# Interface mutations in a minibinder against a Succinatimonas hippei Rpn family protein

The target was an Rpn family recombination-promoting nuclease/putative transposase from Succinatimonas hippei, possibly a single domain of it. The site was a largely hydrophobic surface formed by its N-terminal helices and neighbouring strands and loops.

Target sequence: LNDAFFKNLFGRPGHEKYLISLLNSMFESFHQGRRIVIQTLSYLNREIDPITDNGKACRMDLMAQIDDGSIIDIEIQLLNSSSNTIRKRTLYYFSKLYERGIKSGDDYVNLRPCIMVNIVNFKLDEDEEFLSRYQLRKYNHDRILNDDIDFFFIELLS

Starting binder sequence (66 residues): SEEEEIEEEVRLLKLLYKFLYMIARNDKETLRAIREIMLEWVRENYGDDYADEMEDFMDFVEELFN

The predicted pose of the binder on its target:
Amino acid sequence: LNDAFFKNLFGRPGHEKYLISLLNSMFESFHQGRRIVIQTLSYLNREIDPITDNGKACRMDLMAQIDDGSIIDIEIQLLNSSSNTIRKRTLYYFSKLYERGIKSGDDYVNLRPCIMVNIVNFKLDEDEEFLSRYQLRKYNHDRILNDDIDFFFIELLS
Amino acid sequence: SEEEEIEEEVRLLKLLYKFLYMIARNDKETLRAIREIMLEWVRENYGDDYADEMEDFMDFVEELFN
């Protein structure tokens, strides 16, 4: 039900500006790494074909493509779930989305960033932050491998 | 029970509204849309009493952050 509301508000044709406003406000909270500012966005089909994959069938809550071709997936998990389950699921969804971004014969440079946004009703870490961003970083350095893996978590705590 | 499930869903929508208000407080057009769409959704799915309760909560959140 809560994902149905989210789709009714943010995933409805003509409501792109509301989703853009939400996402830009979230991105503005992070001052390091890739700066993301969305001007336009297109909704994408959120069904991933289960027939050609030996893995699980996937139906994402909301998926869109933004100005630079990056894919954004937004998932809402408010029912009881473990941090480990959500961490693994977001990696699995990223893998499926990233793999779909390239066809046989294409250069790997055509792969597009996949931005994974997870809205949860539990704490992921022991800290008090409710917005967090995870990227791949060179060990013991401040260097990010690339922008293609960009995971955001929103913790809805009272 | 079914009533307990509705109350939990309304509670989660309240948390969501509070979050959306905090993150998008500088975009009054978006906040107005969120409020109206959420109230209509609550009324249609849970009835007038819960929609009135949600509206009171939204008023409280807006006053708290002004």
């Amino acid at each position: 039900l809560n994902d149905a509301f989210f789709k009714n508000l943010f995933g409805r044709p003509g409501h792109e500006k509301y989703l853009i406003s939400l996402l830009n406000s979230m991105f503005e909270s992070f001052h390091q790494g890739r700066r993301i500012v969305i001007q336009t966005l297109s909704y994408l089909n959120r069904e991933i074909d289960p027939i050609t994959d030996n893995g699980k069938a996937c139906r994402m809550d909301l998926m869109a493509q933004i100005d630079d071709g990056s894919i954004i997936d937004i998932e809402i998990q408010l029912l009881n779930s473990s941090s480990n389950t959500i961490r693994k699921r977001t990696l699995y969804y990223f893998s499926k989305l990233y793999e779909r971004g390239i066809k046989s014969g294409d250069d790997y440079v055509n792969l597009r960033p996949c931005i994974m946004v997870n809205i949860v009703n539990f704490k992921l870490d022991e800290d008090e932050e409710f917005l967090s961003r995870y990227q791949l970083r060179k060990y013991n350095h401040d260097r990010i491998l690339n922008d293609d893996i960009d995971f955001f978590f929103i913790e809805l705590l009272s | 029970s079914e009533e307990e499930e509705i109350e939990e869903e309304v509670r989660l929508l309240k948390l969501l509204y509070k979050f959306l208000y905090m993150i998008a407080r500088n975009d009054k057009e978006t906040l107005r849309a969120i409020r109206e769409i959420m109230l209509e959704w609550v009324r249609e799915n849970y009835g007038d009493d819960y929609a009135d309760e949600m509206e009171d909560f939204m008023d409280f959140v807006e006053e708290l952050f002004n």

In the starting design, binder helix 1 lay against target F5, F10, L22 and a patch comprising F130, L131, I154 and L156. Binder helix 2 covered target A4, F5, N8, L9 and Y18, while binder D27, in the connecting loop, hydrogen-bonded to target S21.

All structures and effects described here were computed predictions, untested by experiment. Each candidate was made from, and compared with, the baseline, meaning the best design up to that point. Mutated positions always belong to the binder.

## R11M+L12V

In helix 1, R11 grazed target N121, and L12 packed against target L78 and N121. The R11M+L12V form was predicted to perform on a par with the baseline and was not kept. M11 had no stable contact, while V12 touched target N2 and L78, suggesting that a smaller side chain sufficed at position 12.

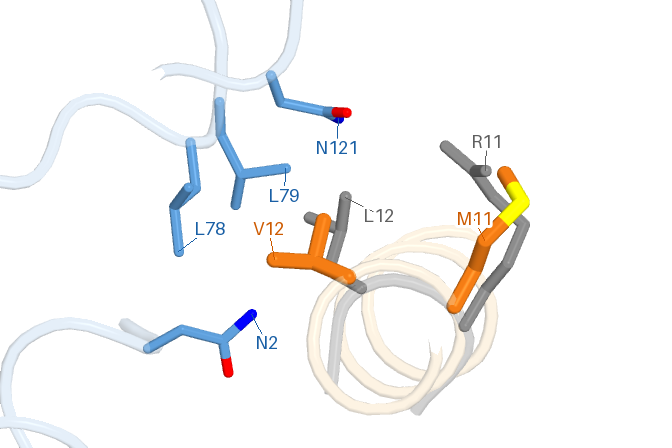
R11M+L12V near target N2, L78, L79 and N121, with old side chains in gray, new ones in orange and target residues in blue. Dashes in these pictures mark polar contacts in a single prediction; the text goes by what most predictions agree on, which may be fewer bonds.

## F19V+A33G

F19 in helix 1 contacted target F130, L131, I154 and L156, and A33 in helix 2 rested on target Y18. The pair was computed to be affinity-enhancing and entered the baseline. V19 retained all those partners except target L131, whereas G33 scarcely reached target Y18. Binder I23 gained target L22 and F130, and binder L13 gained target L1. Removing bulk may have let the helices settle closer, although neither mutation was tested alone.

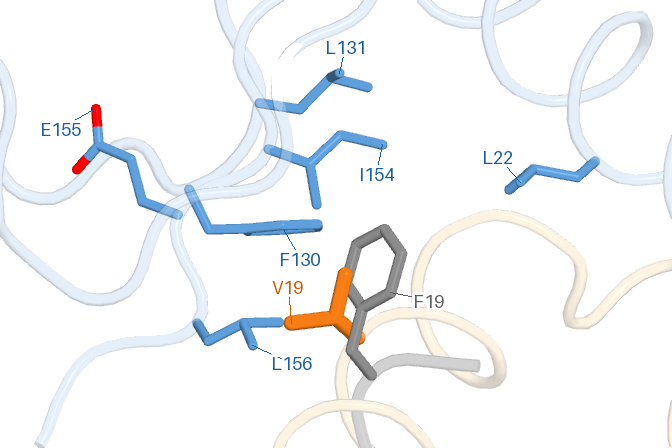
F19V beside target F130, L131, I154 and L156.

## I34M+M38L

In helix 2, I34 lay against target L9 and Y18, and M38 against target F5. Once I34M+M38L was introduced, the modelled interaction persisted at about the same strength, and the baseline stood. Both replacements kept their partners, although contacts with target M26 and H15 lapsed elsewhere. These positions seemed to tolerate exchanges among similarly sized hydrophobic residues.

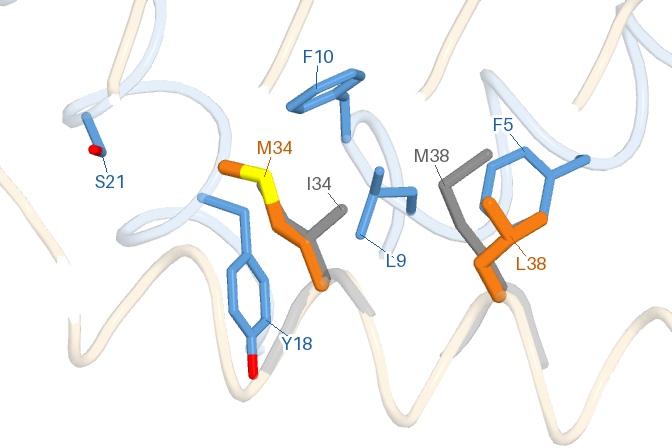
I34M+M38L with target F5, L9, F10 and Y18.

## I37T+L64K

I37 in helix 2 touched target L9, H15 and Y18, while L64 in helix 3 had no consistent target contact. I37T+L64K appeared inconsequential for predicted binding and was set aside. T37 still met target L9 and H15, perhaps through its methyl group, and K64 remained outside the interface.

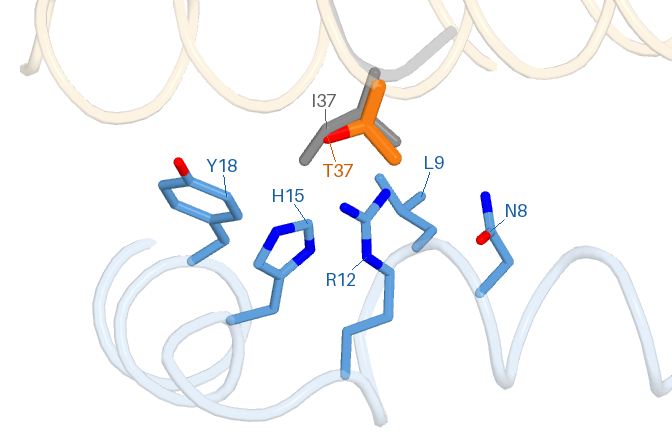
I37T near target L9, H15 and Y18.

## A24R

A24, in the loop after helix 1, only brushed target S21 and S25. Following A24R, the target was expected to be bound less well than by the baseline, so alanine stayed. R24 hydrogen-bonded to target S21 and packed against target S21 and L22, but binder I23 lost target L22 and M26, and binder V19 lost target I154. Accommodating a long, charged side chain probably cost more in neighbouring packing than the hydrogen bond returned.

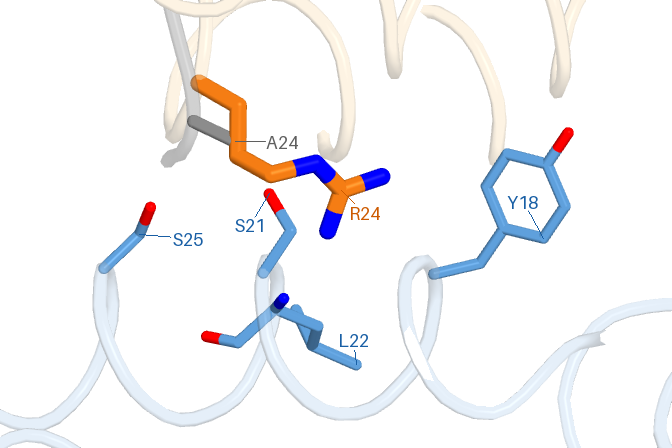
A24R among target Y18, S21, L22 and S25.

## V19L

V19 sat on target F130, I154 and L156. Carrying V19L, the binder formed a weaker predicted interaction than the baseline, and the mutation was dropped. L19 reached the same residues, but binder I23 lost target M26 and binder I37 lost target H15. The patch apparently suited compact, β-branched valine, with the longer leucine disturbing the fit elsewhere.

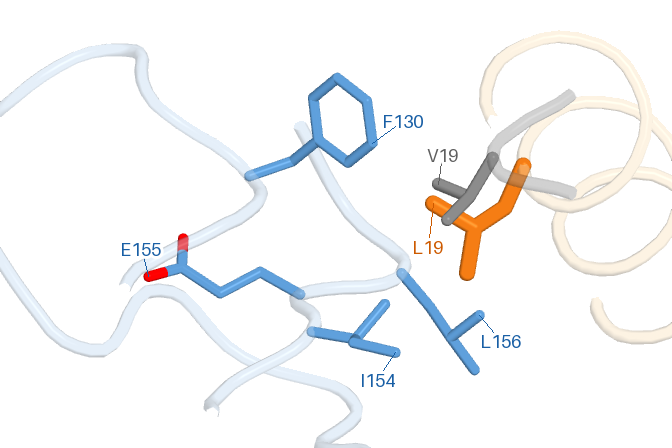
V19L against target F130, I154 and L156.

## E8M+L16I

In helix 1, E8 made no lasting target contact, and L16 packed against target L1 and F5. The E8M+L16I form performed about as well as the baseline in the predictions and was not adopted. M8 stayed unengaged, while I16 contacted target F5, F6 and L156. Binder L15, V19 and I23 each lost some packing, which may have offset the new contacts.

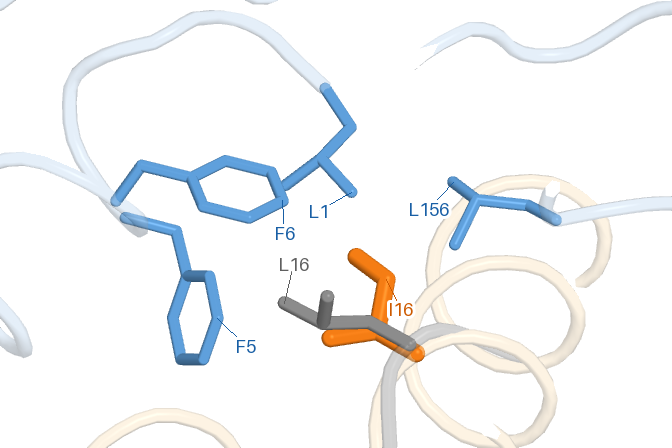
L16I with target L1, F5, F6 and L156.

## L12R+L20A

L12 touched target L78, and L20, further along helix 1, lay against target F10 and L22. The pair was predicted to be strongly affinity-reducing and was rejected. R12 still met target L78, but A20 hardly reached target L22 and lost target F10. An unfilled hydrophobic space was a plausible cause, although the new charge at position 12 could have contributed.

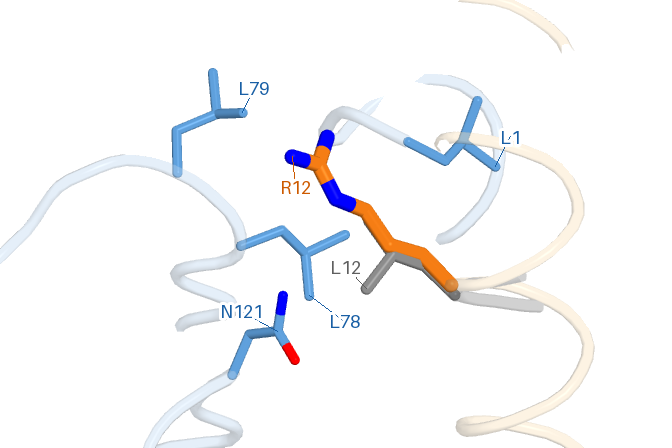
L12R near target L1, L78, L79 and N121.

## L13I+M22R

In helix 1, L13 contacted target L1 and F5, and M22 contacted target F130. Once L13I+M22R was introduced, the modelled interaction strengthened, and this candidate became the baseline. I13 kept target F5, while R22 kept target F130 and hydrogen-bonded to target S158. Binder L16 also gained target L156. Arginine may have helped by combining an aliphatic stem with a polar tip, but its contribution was not separated from that of I13.

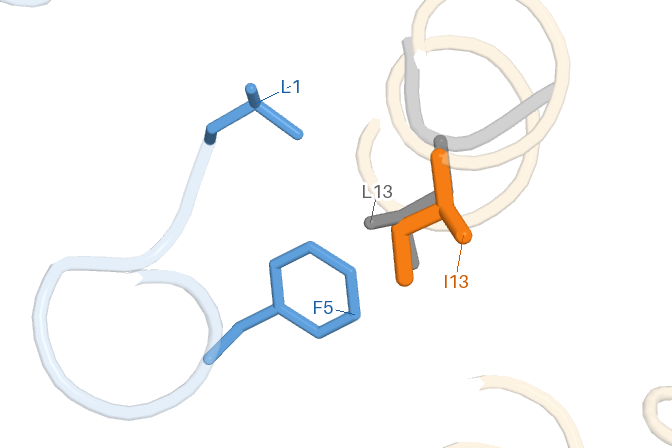
L13I beside target L1 and F5.

## N26K

The loop residue N26 had no stable partner on the target. N26K appeared to matter little for computed binding and was not retained. K26 only skimmed target E28, and such a loose pairing of charges probably offered little in competition with water.

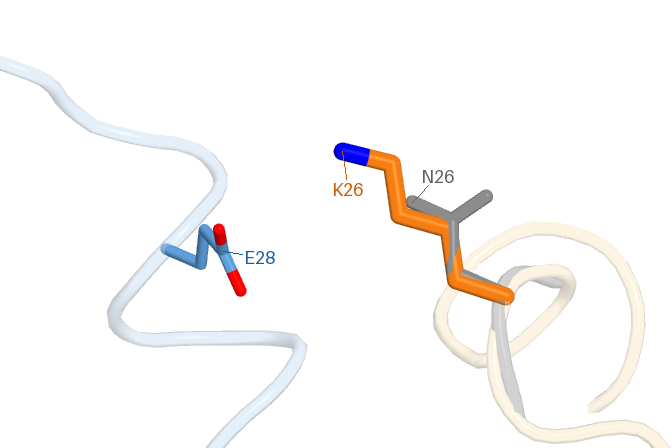
N26K near target E28.

## L16W+D27T

L16 packed against target L1, F5 and L156, and D27 hydrogen-bonded to target S21. Following L16W+D27T, the target was predicted to be bound less well, leaving the baseline in place. T27 preserved the hydrogen bond, and W16 reached target F5, F6, F10, I119 and L156. However, binder V19 lost target I154 and binder I23 lost target M26, suggesting that the bulky indole made its contacts at the expense of the rest of helix 1.

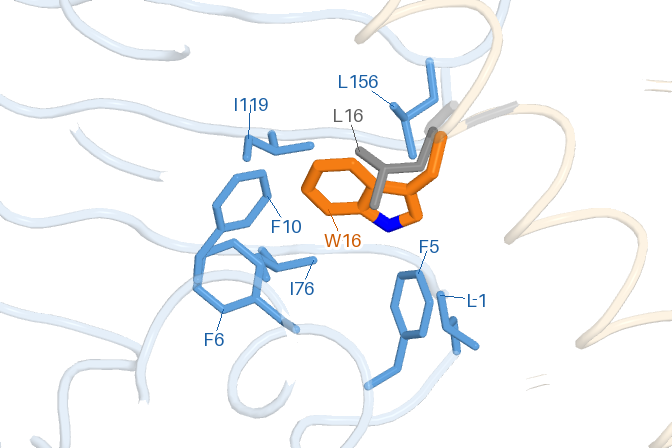
L16W among target F5, F6, F10, I119 and L156.

## L16K+I34V

L16 lay among target L1, F5 and L156, and I34 against target L9 and Y18. Carrying L16K+I34V, the binder formed a far weaker modelled interaction, and the candidate was discarded. V34 kept its partners, while K16 met target F5, F6 and L156. Binder L20 lost target F10, and binder R22 lost its hydrogen bond to target S158. Placing a charge among nonpolar residues was the likelier penalty.

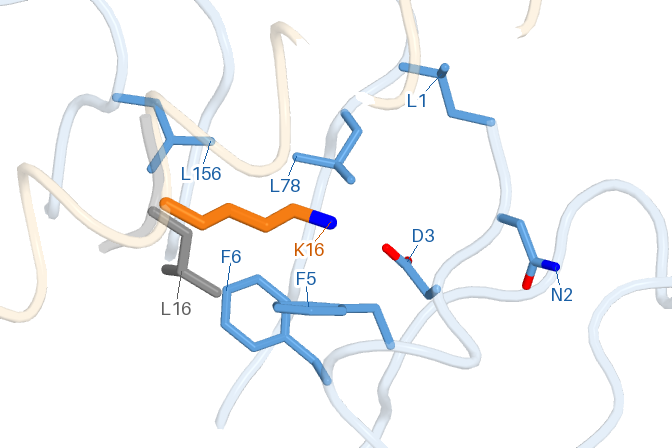
L16K with target L1, F5, F6 and L156.

## L15F+L16H

L15 in helix 1 rested on target L156, and its neighbour L16 on target L1, F5 and L156. L15F+L16H appeared highly detrimental to predicted binding and was not kept. F15 shifted to target L157, and H16 retained the leucine's partners while adding target L78. The contacts alone did not explain so large a loss, though burying a polar imidazole may have been costly.

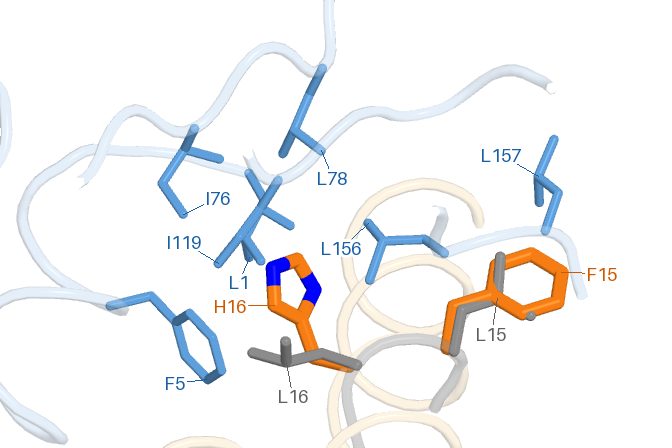
L15F+L16H near target L1, F5, L78, L156 and L157.

## E9F+V19M

E9 in helix 1 touched target L1 and hydrogen-bonded to the backbone of target N2, while V19 contacted target F130, I154 and L156. The E9F+V19M form was predicted to perform worse than the baseline and was dropped. F9 packed against target N2 and F5 without the hydrogen bond. M19 added target L22, but binder L16 and I23 lost target L156 and M26, respectively. Either the missing bond or extra length at position 19, as with V19L, could have been responsible.

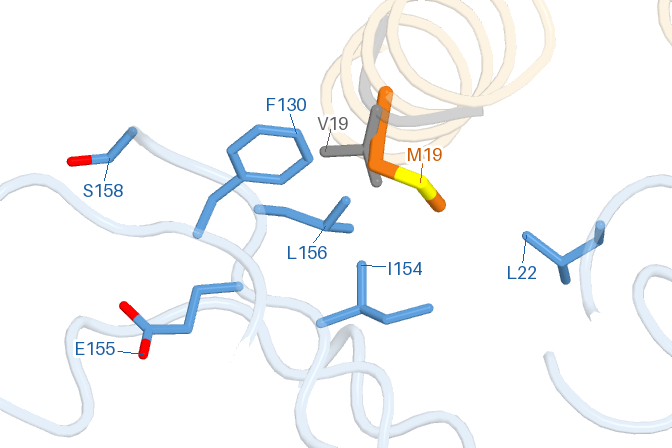
V19M beside target L22, F130, I154 and L156.

## E9L+A24D

E9 engaged target L1 and the backbone of target N2, and A24 lightly touched target S21 and S25. The pair was computed to be affinity-reducing, so the baseline stood. L9 packed against target L1 and N2 but had no side-chain group for hydrogen bonding, and D24 made only marginal contact. Binder V19 and I23 lost the same packing as with A24R, hinting that either charge was unwelcome at position 24, although E9L was not excluded as a cause.

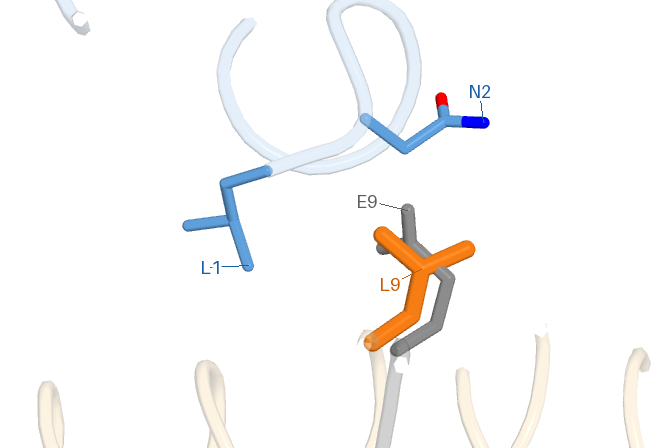
E9L next to target L1 and N2.

## E9Q+T30M

E9 contacted target L1 and N2, and T30 in helix 2 lay on target Y18 and S21. With E9Q+T30M introduced, the predicted interaction remained essentially unaltered, and neither mutation was carried forward. Q9 hydrogen-bonded to the backbone of target L1 and N2, and M30 additionally reached target K17. Hydrogen bonding at position 9 may therefore have mattered more than charge.

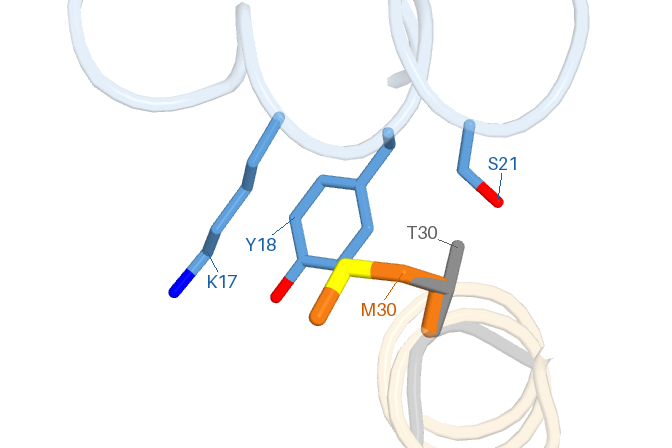
T30M with target K17, Y18 and S21.

## L15I+I37S

L15 touched target L156, and I37 packed against target L9, H15 and Y18. L15I+I37S appeared detrimental to modelled binding and was rejected. I15 kept target L156, but S37 barely reached the former partners of I37, and binder L16, V19 and R22 also lost contacts. Serine was probably too small to preserve the packing that threonine had partly maintained, though L15I may have shared in the loss.

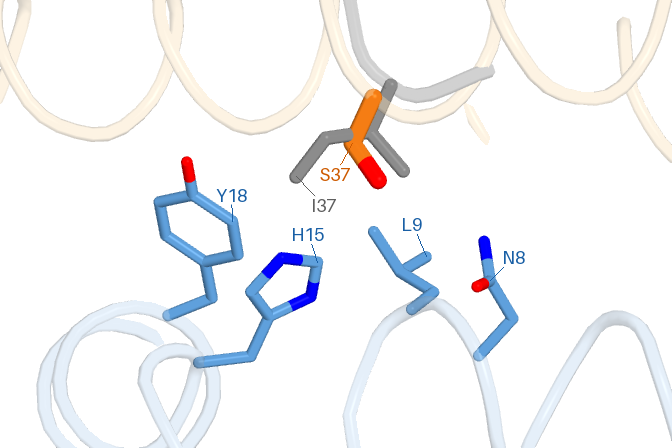
I37S near target N8, L9, H15 and Y18.

## A24M

A24 made only glancing contact with target S21 and S25. Following A24M, the target was predicted to be bound better, and the candidate became the baseline. M24 packed against target S21, L22 and S25, and binder M38 gained target L9. Unlike arginine or aspartate, flexible and uncharged methionine seemed to fill this space without displacing binder V19 or I23.

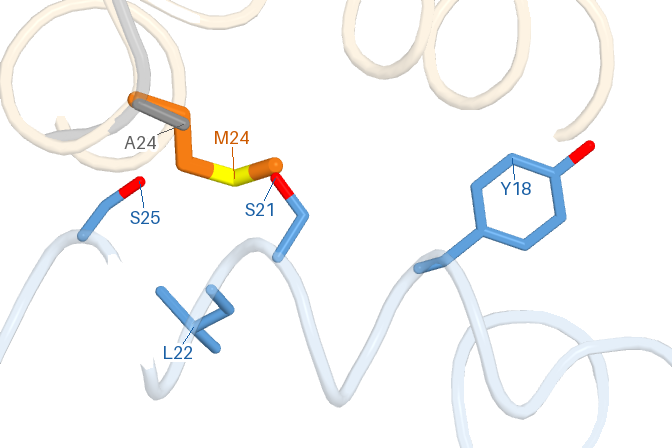
A24M among target Y18, S21, L22 and S25.

## L12Q

L12 lay against target L1 and L78. Carrying L12Q, the binder formed a predicted interaction that roughly matched the baseline, and leucine was retained. Q12 gave up target L78 but packed against target L1 and hydrogen-bonded to its backbone, while binder E9 lost its own bond there. One polar contact had apparently replaced another.

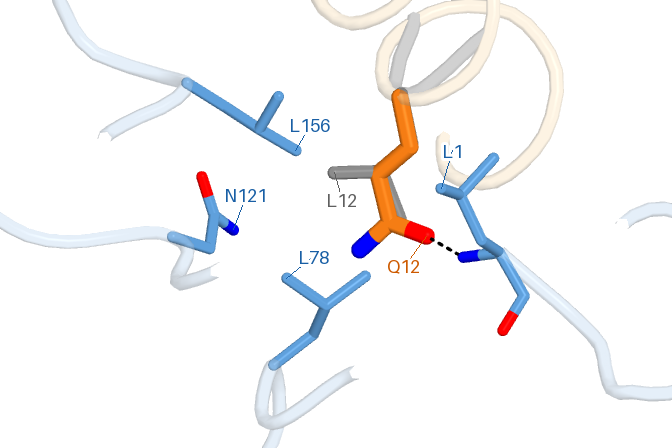
L12Q near target L1, L78, N121 and L156.

## The combined design: L13I+F19V+M22R+A24M+A33G

The best design overall carried these five mutations and was predicted to bind far better than the starting design, with a confidently modelled interface. In that model, binder K18 hydrogen-bonded to the backbone of target S158, while binder R22 retained only its packing against target F130.

Final binder sequence: SEEEEIEEEVRLIKLLYKVLYRIMRNDKETLRGIREIMLEWVRENYGDDYADEMEDFMDFVEELFN

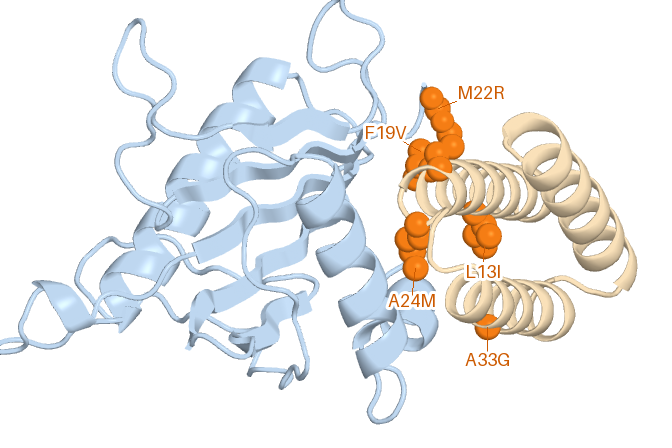
The whole final complex, with the target in pale blue, the binder in pale orange and side chains differing from the start as orange spheres.

## What the predictions favored

The predictions favored a closely fitted aliphatic face on binder helix 1. Leucine or isoleucine at position 16 covered target F5 and L156, compact valine at 19 met target F130 and I154, and leucine at 20 reached target F10 and L22. Binder I23 bridged the target's helix and its F130 patch, while methionine at 24, the only gain isolated in a single mutation, extended the surface over target S21, L22 and S25. On helix 2, medium-sized hydrophobic residues at 34, 37 and 38, together with the unvaried W41, covered target F5, L9 and Y18, with threonine tolerated at 37.

Polar side chains suited the rim: glutamate or glutamine at 9 by the target's N-terminal backbone, arginine at 22 over target F130, and aspartate or threonine at 27 for target S21. The features to avoid, mostly inferred from paired mutations, were charged, polar or very bulky residues at 16, side chains longer than valine at 19, charge at 24, very small residues at 20 or 37, and loss of hydrogen bonding at 9. Extra contacts at one position generally brought no predicted benefit when they came at the cost of packing by binder V19 and I23.